Target, a DsbA family protein from Streptomyces: MSDSSPGPSAPVLDVWCELQCPDCHAALDDVRALRARYGDRLEVRLRHFPLEKHKHAFAAAQAAEEAFAQGRGWPYVEAVLDRVADLDRRGEPLLVEVARELGIDAEEVDTALVDGRHILIVDADQAEGKAIGVTGTPTYVIDGERLDGGRSQEGLRERVEEIADRLSAGQGD

Starting design, a 66-residue minibinder: MEKSEEEIIREALREASKKRFKERGEEKRFEELASEEYFKKLFKKYGKKLTKRRREYYIKIAKENQ

The predicted pose of the binder on its target:
């Protein structure tokens, strides 16, 4: 029996993403628009899917998880993705610097990168993504429907909006 | 007293992970994932870096408590 249910059951959009992915950077416009349009009526949730070819993606996922724990996750994700080239060159020092620039507790981010507190959640998210067929990022899941976030983002947002509106129709009918 | 350094670090990793999953409301997910076998795999993949950095952290804390 699960007792970890959140409050009202808003539909959830899972965004399988990693922070060295240019396509995830491009997807931020849609994520921002969806969060603005739906507010609390849609939970937009980051699912970690670090790609092995990207050397710093796993560390960035851990840092992002710490930023989410501090309530500033999406601003952190956006700032890191805006600086993907810097992340590639500098690695973990950039992750801590971005936290400091955003007023996130940067020393806690630094500690989290070395004490392993987020390793299991990042590893478990990646394993779950593989199990449901995620092979690349970004990939979106809402109401059991997987939407690959390839090159066209416009049709993707419309489809998410159709599903979100349908799932909340009990309010509007 | 005879616990190896590896056992100490795996126990600390397990405890920190359990705390974070509880904060997320995902305690059941943690219990389903958190076999001893799984934590051995995590330690094999990440343990060398964790050992060094956590050791430095605990030495620092010990000095500050003097």
């Amino acid at each position: 029996m699960s007792d970890s249910s959140p409050g009202p059951s808003a539909p959830v959009l899972d965004v399988w993403c990693e922070l060295q992915c240019p396509d995830c950077h491009a997807a931020l416009d849609d994520v921002r628009a969806l969060r603005a349009r739906y507010g609390d009526r849609l939970e937009v949730r980051l699912r970690h899917f670090p790609l092995e070819k990207h050397k710093h993606a796993f560390a960035a996922a851990q840092a992002a998880e710490e930023a989410f724990a501090q309530g500033r996750g999406w601003p952190y994700v956006e700032a890191v993705l805006d600086r993907v080239a810097d992340l590639d060159r500098r690695g973990e020092p950039l992750l801590v610097e971005v936290a400091r620039e955003l007023g996130i507790d940067a020393e806690e981010v630094d500690t989290a990168l070395v004490d392993g507190r987020h390793i299991l959640i990042v590893d478990a998210d990646q394993a779950e993504g593989k199990a449901i067929g995620v092979t690349g990022t970004p990939t979106y899941v809402i109401d059991g429907e997987r939407l690959d976030g390839g090159r066209s983002q416009e049709g993707l947002r419309e489809r998410v909006e159709e599903i979100a509106d349908r799932l909340s129709a009990g309010q509007g009918d | 007293m005879e616990k190896s350094e590896e056992e100490i670090i795996r126990e600390a990793l397990r405890e920190a992970s359990k705390k974070r999953f509880k904060e997320r409301g995902e305690e059941k997910r943690f219990e389903e994932l958190a076999s001893e076998e799984y934590f051995k795999k995590l330690f094999k993949k990440y343990g060398k870096k964790l050992t060094k950095r956590r050791r430095e952290y605990y030495i620092k804390i010990a000095k500050e408590n003097q």

The site is largely helical. The target's G116–H118 loop leads into hydrophobic I119, L120 and I121, with acidic E65, D115, D123, D125 and E128 nearby. All structures and outcomes here are computed predictions, not experimental measurements.

## Mutant 1

Binder G25 sits in a loop, without steady target contact. What does G25T do to affinity?

It sharply lowers predicted affinity, and the binder can no longer be placed reliably. Contacts don't explain this; the loop may need a backbone shape that glycine allows.

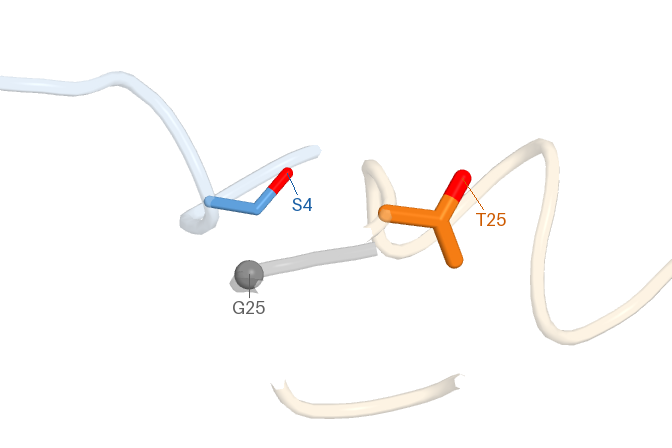
G25T overlaid on the earlier pose near target S4, with old side chains gray, new ones orange and target residues blue. These views use one predicted model apiece and draw its polar contacts as dashes; the text goes by what most predictions agree on, which may be fewer bonds.

## Mutant 2

Binder R54, in helix 4, rests against target D115 and hydrogen-bonds to its backbone. What would you expect from R54Q?

Expect weaker binding. Q54 bonds to the target's L113 backbone and touches V114, but contacts elsewhere with target G116, R117 and E92 disappear, which may outweigh the gains.

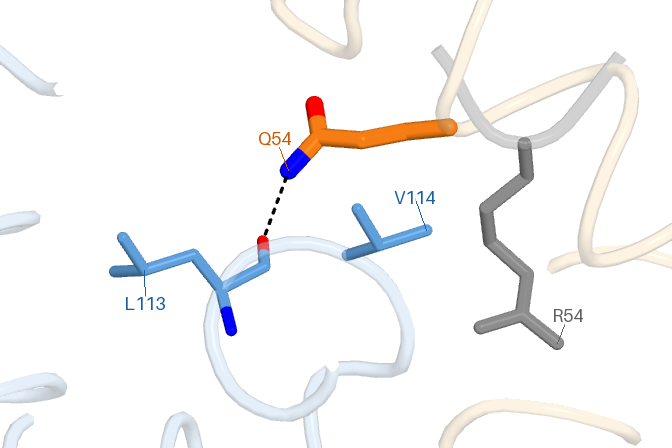
R54Q beside target L113 and V114, with the old binder overlaid on the new pose.

## Mutant 3

Binder F21 touches target L120 and I121, binder L33 grazes target A124, and binder Y38 meets target L120 and hydrogen-bonds to D123. Does F21Y+L33A+Y38E weaken or strengthen the association?

It weakens the predicted association. Y21 keeps its partners, but E38 brings a negative charge near target D123. Repulsion is plausible, though no substitution is isolated.

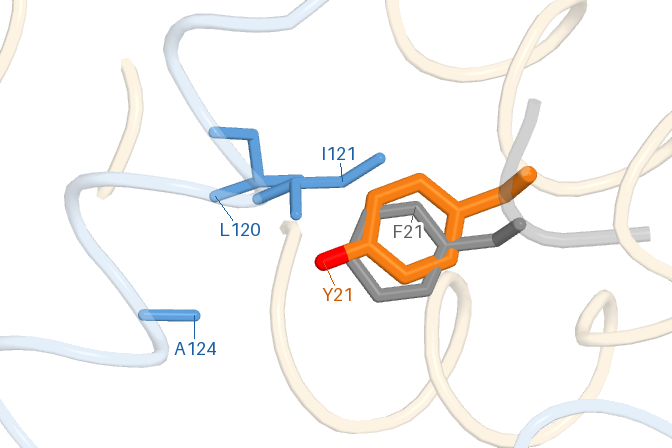
F21Y beside target L120, I121 and A124.

## Mutant 4

Binder F30 touches target L120, binder L33 skims target A124, and binder Y46 lies against target F58 and I119. Does F30W+L33K+Y46V improve complementarity?

No, modelled binding worsens. K33 gains a salt bridge to target E128 and W30 keeps its partner, but V46 no longer reaches target F58. Lost aromatic packing may contribute, although any of the substitutions could be responsible.

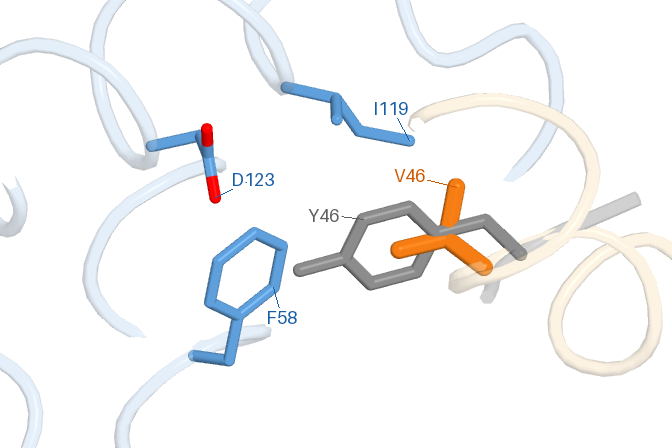
Y46V with target F58, I119 and D123.

## Mutant 5

Binder R54 still bonds to the backbone of target D115. Would R54V be preferred over the running best?

No; neither is predicted to bind better, so the starting design stays. V54 lies against target V114 and D115, and this packing perhaps offsets the lost hydrogen bond.

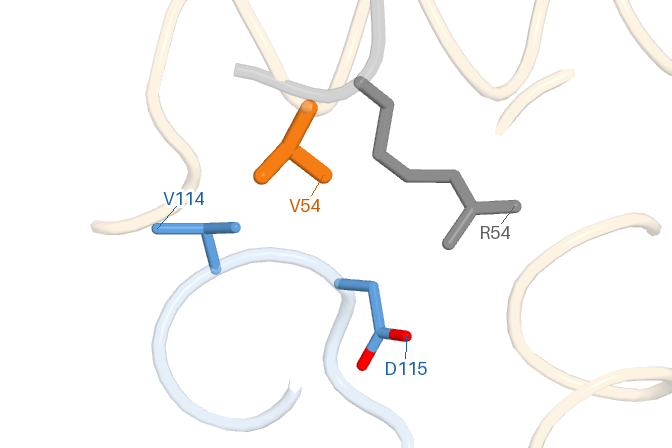
R54V beside target V114 and D115.

## Mutant 6

Binder L42, in helix 3, touches target I119, L120 and D123. Binder R54 holds target D115, while binder Y58 has no steady partner. Does binding survive L42F+R54Q+Y58F intact?

Yes, and predicted binding improves, making this the running best. F42 meets target I119. Q54 hydrogen-bonds to the target's Q62 and L113 backbone, and binder F58 brushes target D115, G116 and I119. Since R54Q alone hurts, the gain seems to depend on one or both accompanying substitutions.

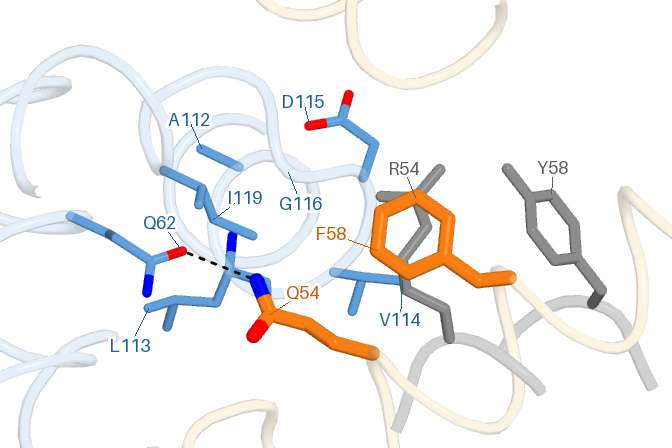
R54Q+Y58F near target Q62, L113, V114, D115, G116 and I119, with the old binder overlaid on the new pose.

## Mutant 7

Binder Y46, in helix 3, now touches target F58 and hydrogen-bonds to target D123. What does Y46Q do to affinity?

It raises predicted affinity and is carried forward. Q46 gives up target F58 but keeps the hydrogen bond. A flexible amide may suit this polar spot better than a ring, though the contacts alone don't explain the gain.

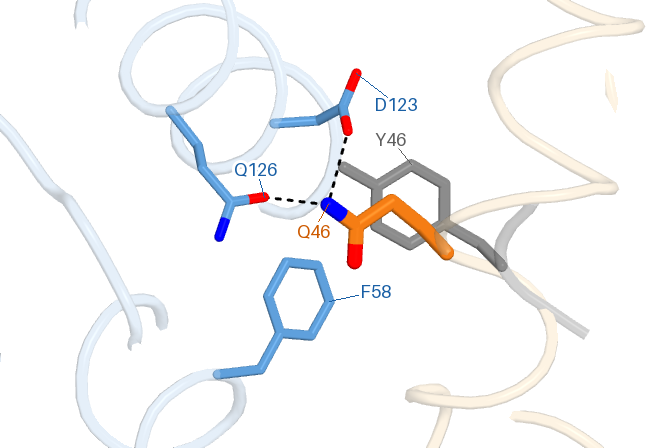
Y46Q with target F58, D123 and Q126.

## Mutant 8

Binder L33, in helix 2, now only grazes target L120. What would you expect from L33V?

Expect stronger binding; V33 joins the running best. It sits more firmly against target L120, while binder Y38 gains packing with target D123 and binder F39 loses its contact. The compact side chain may let the helices settle closer.

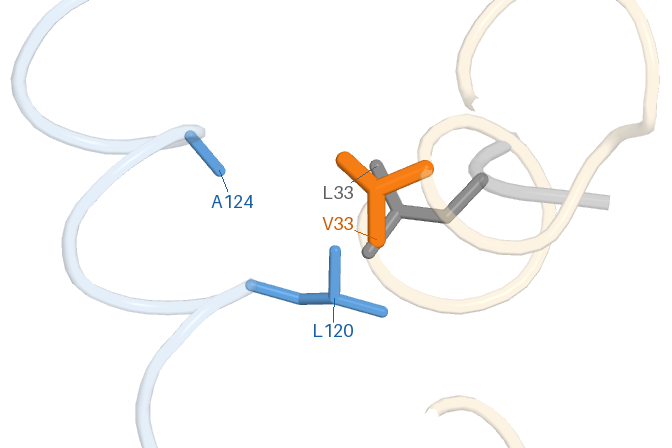
L33V beside target L120 and A124.

## Mutant 9

Binder L13, in helix 1, nestles against target G116, I119 and L120. Does L13W weaken or strengthen the association?

It greatly weakens the modelled association. W13 loses target G116, and binder Q46 loses hydrogen bonds to target D123 and Q126. The indole is probably too bulky, disturbing the fit elsewhere.

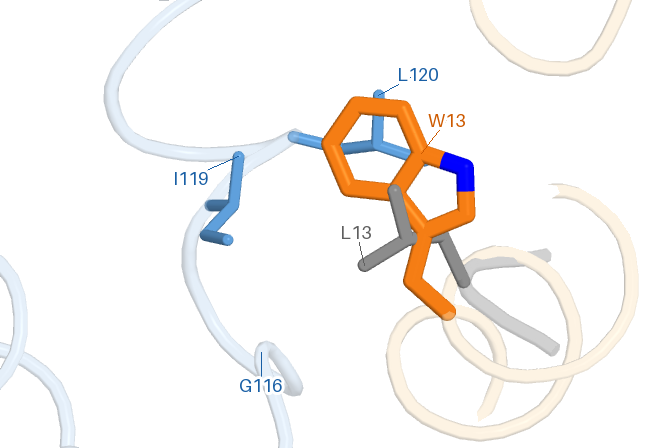
L13W with target G116, I119 and L120.

## Mutant 10

Binder Q54 hydrogen-bonds to the target's Q62 and L113 backbone. Does Q54E improve complementarity?

No, predicted binding is about unchanged, and Q54 stays. E54 keeps the bond to target Q62 but, lacking an amide donor, loses the backbone bond. Added packing against target I119 may compensate.

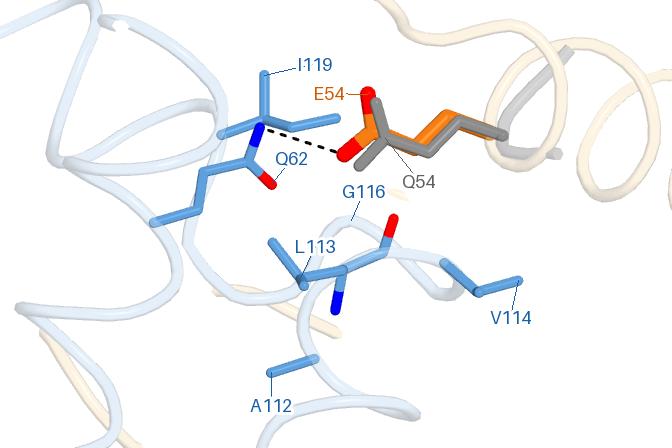
Q54E among target Q62, L113, V114 and I119.

## Mutant 11

Binder F21, in helix 1, covers target L120 and I121. Would F21L be preferred over the running best?

No, the running best is predicted to bind better. L21 finds no lasting contact and the pose shifts, suggesting that this hydrophobic patch needs the ring's reach.

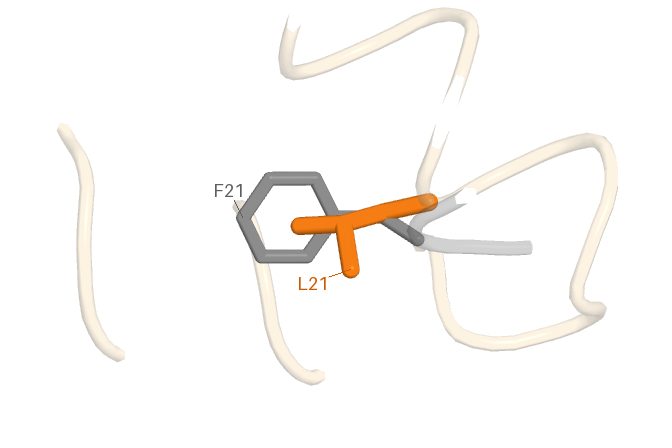
F21L with the old binder overlaid on the new pose and no target residue close enough to draw.

## Mutant 12

Binder R29, in helix 2, contacts target A124 and forms salt bridges with target D125 and E128, although it lies near target R47. Does binding survive R29F intact?

No, predicted binding weakens. F29 touches target I121 and removes the like-charge pairing, but that apparently cannot repay the lost salt bridges.

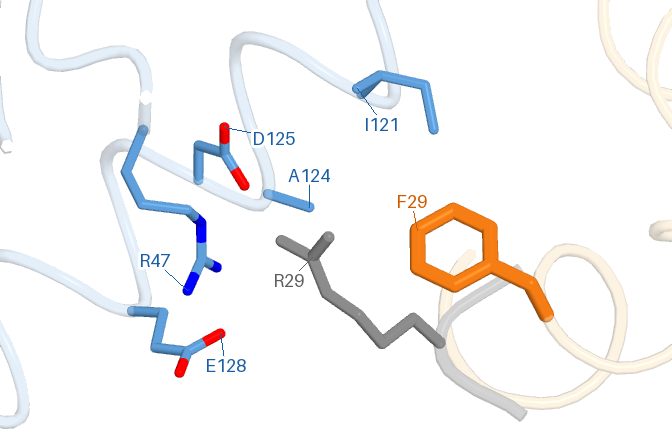
R29F with target R47, I121, A124, D125 and E128.

## Mutant 13

Binder S17, in helix 1, rests against target L120. What does S17N do to affinity?

It leaves computed affinity about unchanged, so S17 stays. N17 hydrogen-bonds to the target backbone at G116, I119 and L120. Losses elsewhere, including binder R24's salt bridge to target D125, may cancel the benefit.

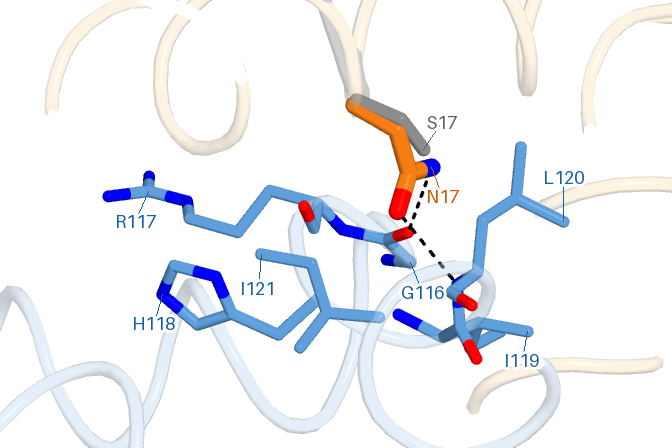
S17N beside the target stretch from G116 to I121.

## Mutant 14

Binder F42 leans on target I119 and D123. What would you expect from F42N?

Expect roughly unchanged binding; F42 is retained. N42 makes no steady contact, while binder K49 reaches target Q126 and binder F58 meets target G116. The ring's packing appears dispensable or replaceable.

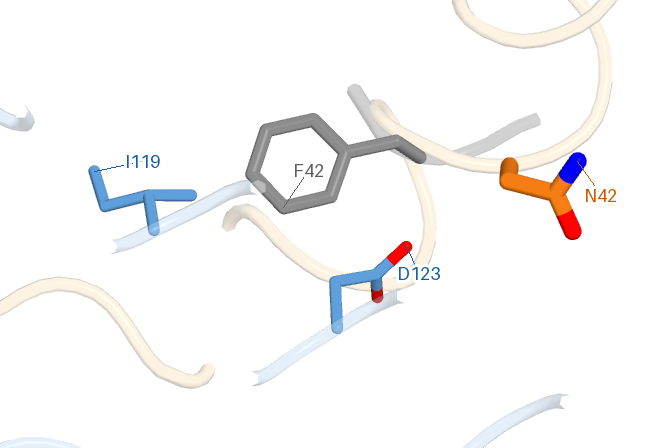
F42N near target I119 and D123.

## Mutant 15

Binder F39, in helix 3, now has no consistent target contact. Does F39L weaken or strengthen the association?

It strengthens the predicted association and is kept. L39 reaches target L120 as binder V33 lets go, and binder L50 gains contact with target I119. Leucine may fit this space more easily than a rigid ring.

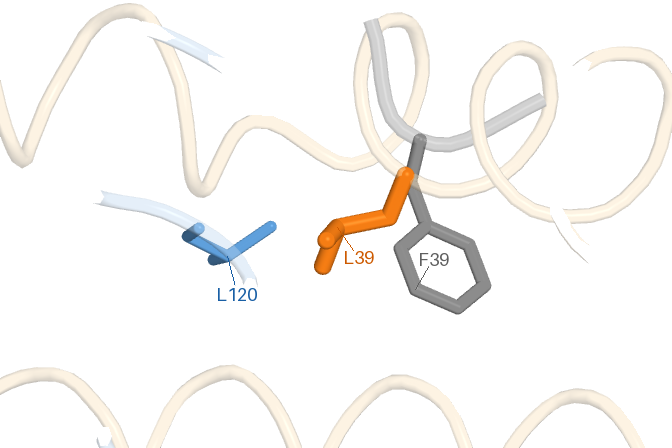
F39L beside target L120.

## Mutant 16

Binder S17 still touches target L120. Does S17E improve complementarity?

No, predicted binding is far worse, even though E17 hydrogen-bonds to the target backbone from H118 to I121. Since neutral asparagine is tolerated, the likely cost is burying a longer, charged side chain.

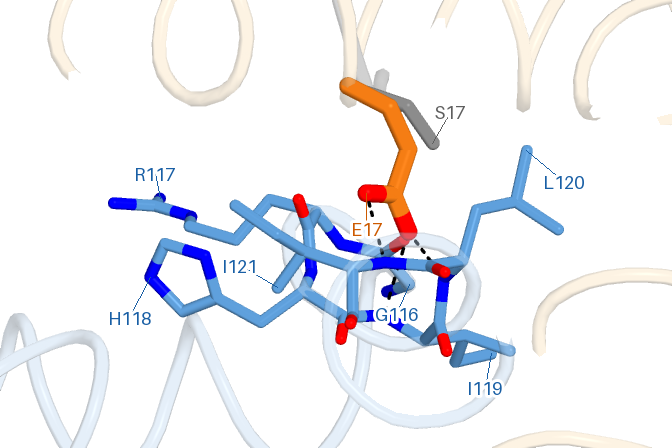
S17E beside the target stretch from G116 to I121.

## What the target wants

The best design is mutant 15, carrying L33V+F39L+L42F+Y46Q+R54Q+Y58F. It is predicted to bind far better than the start, with a confidently modelled interface.

Its sequence: MEKSEEEIIREALREASKKRFKERGEEKRFEEVASEEYLKKFFKKQGKKLTKRQREYFIKIAKENQ

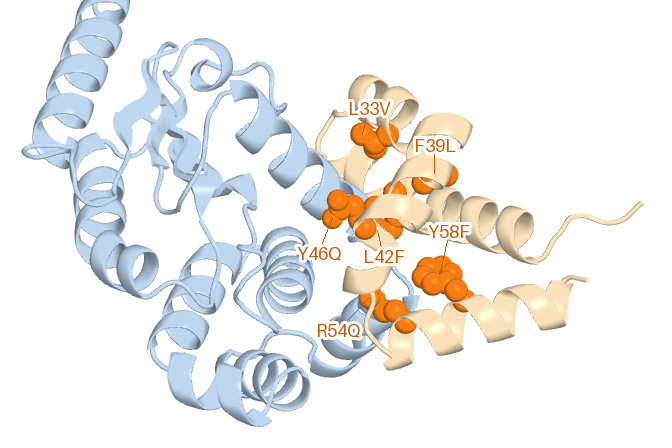
The final complex, with the target pale blue, the binder pale orange and side chains that differ from the start as orange spheres.

The predictions favor well-sized hydrophobic side chains around target I119, L120, I121 and A124: on the binder, leucine at 13 and 39, phenylalanine at 21 and valine at 33. Binder position 42 is more forgiving.

Around that core, they favor polar partners. Binder R20 and R24 pair with target E65, though neither is varied, and binder R29 bridges target D125 and E128. Binder Y38 hydrogen-bonds to target D123, and glutamine suits binder position 46. At binder position 54, either glutamine or glutamate can engage target Q62, though the effect of glutamine depends on its accompanying substitutions.

The predictions disfavor threonine in place of binder G25, tryptophan at 13, losing the ring at 21, trading away the charge at 29 and placing an acid at 17 or, less certainly, 38. Extra hydrogen bonds alone do not guarantee stronger predicted binding.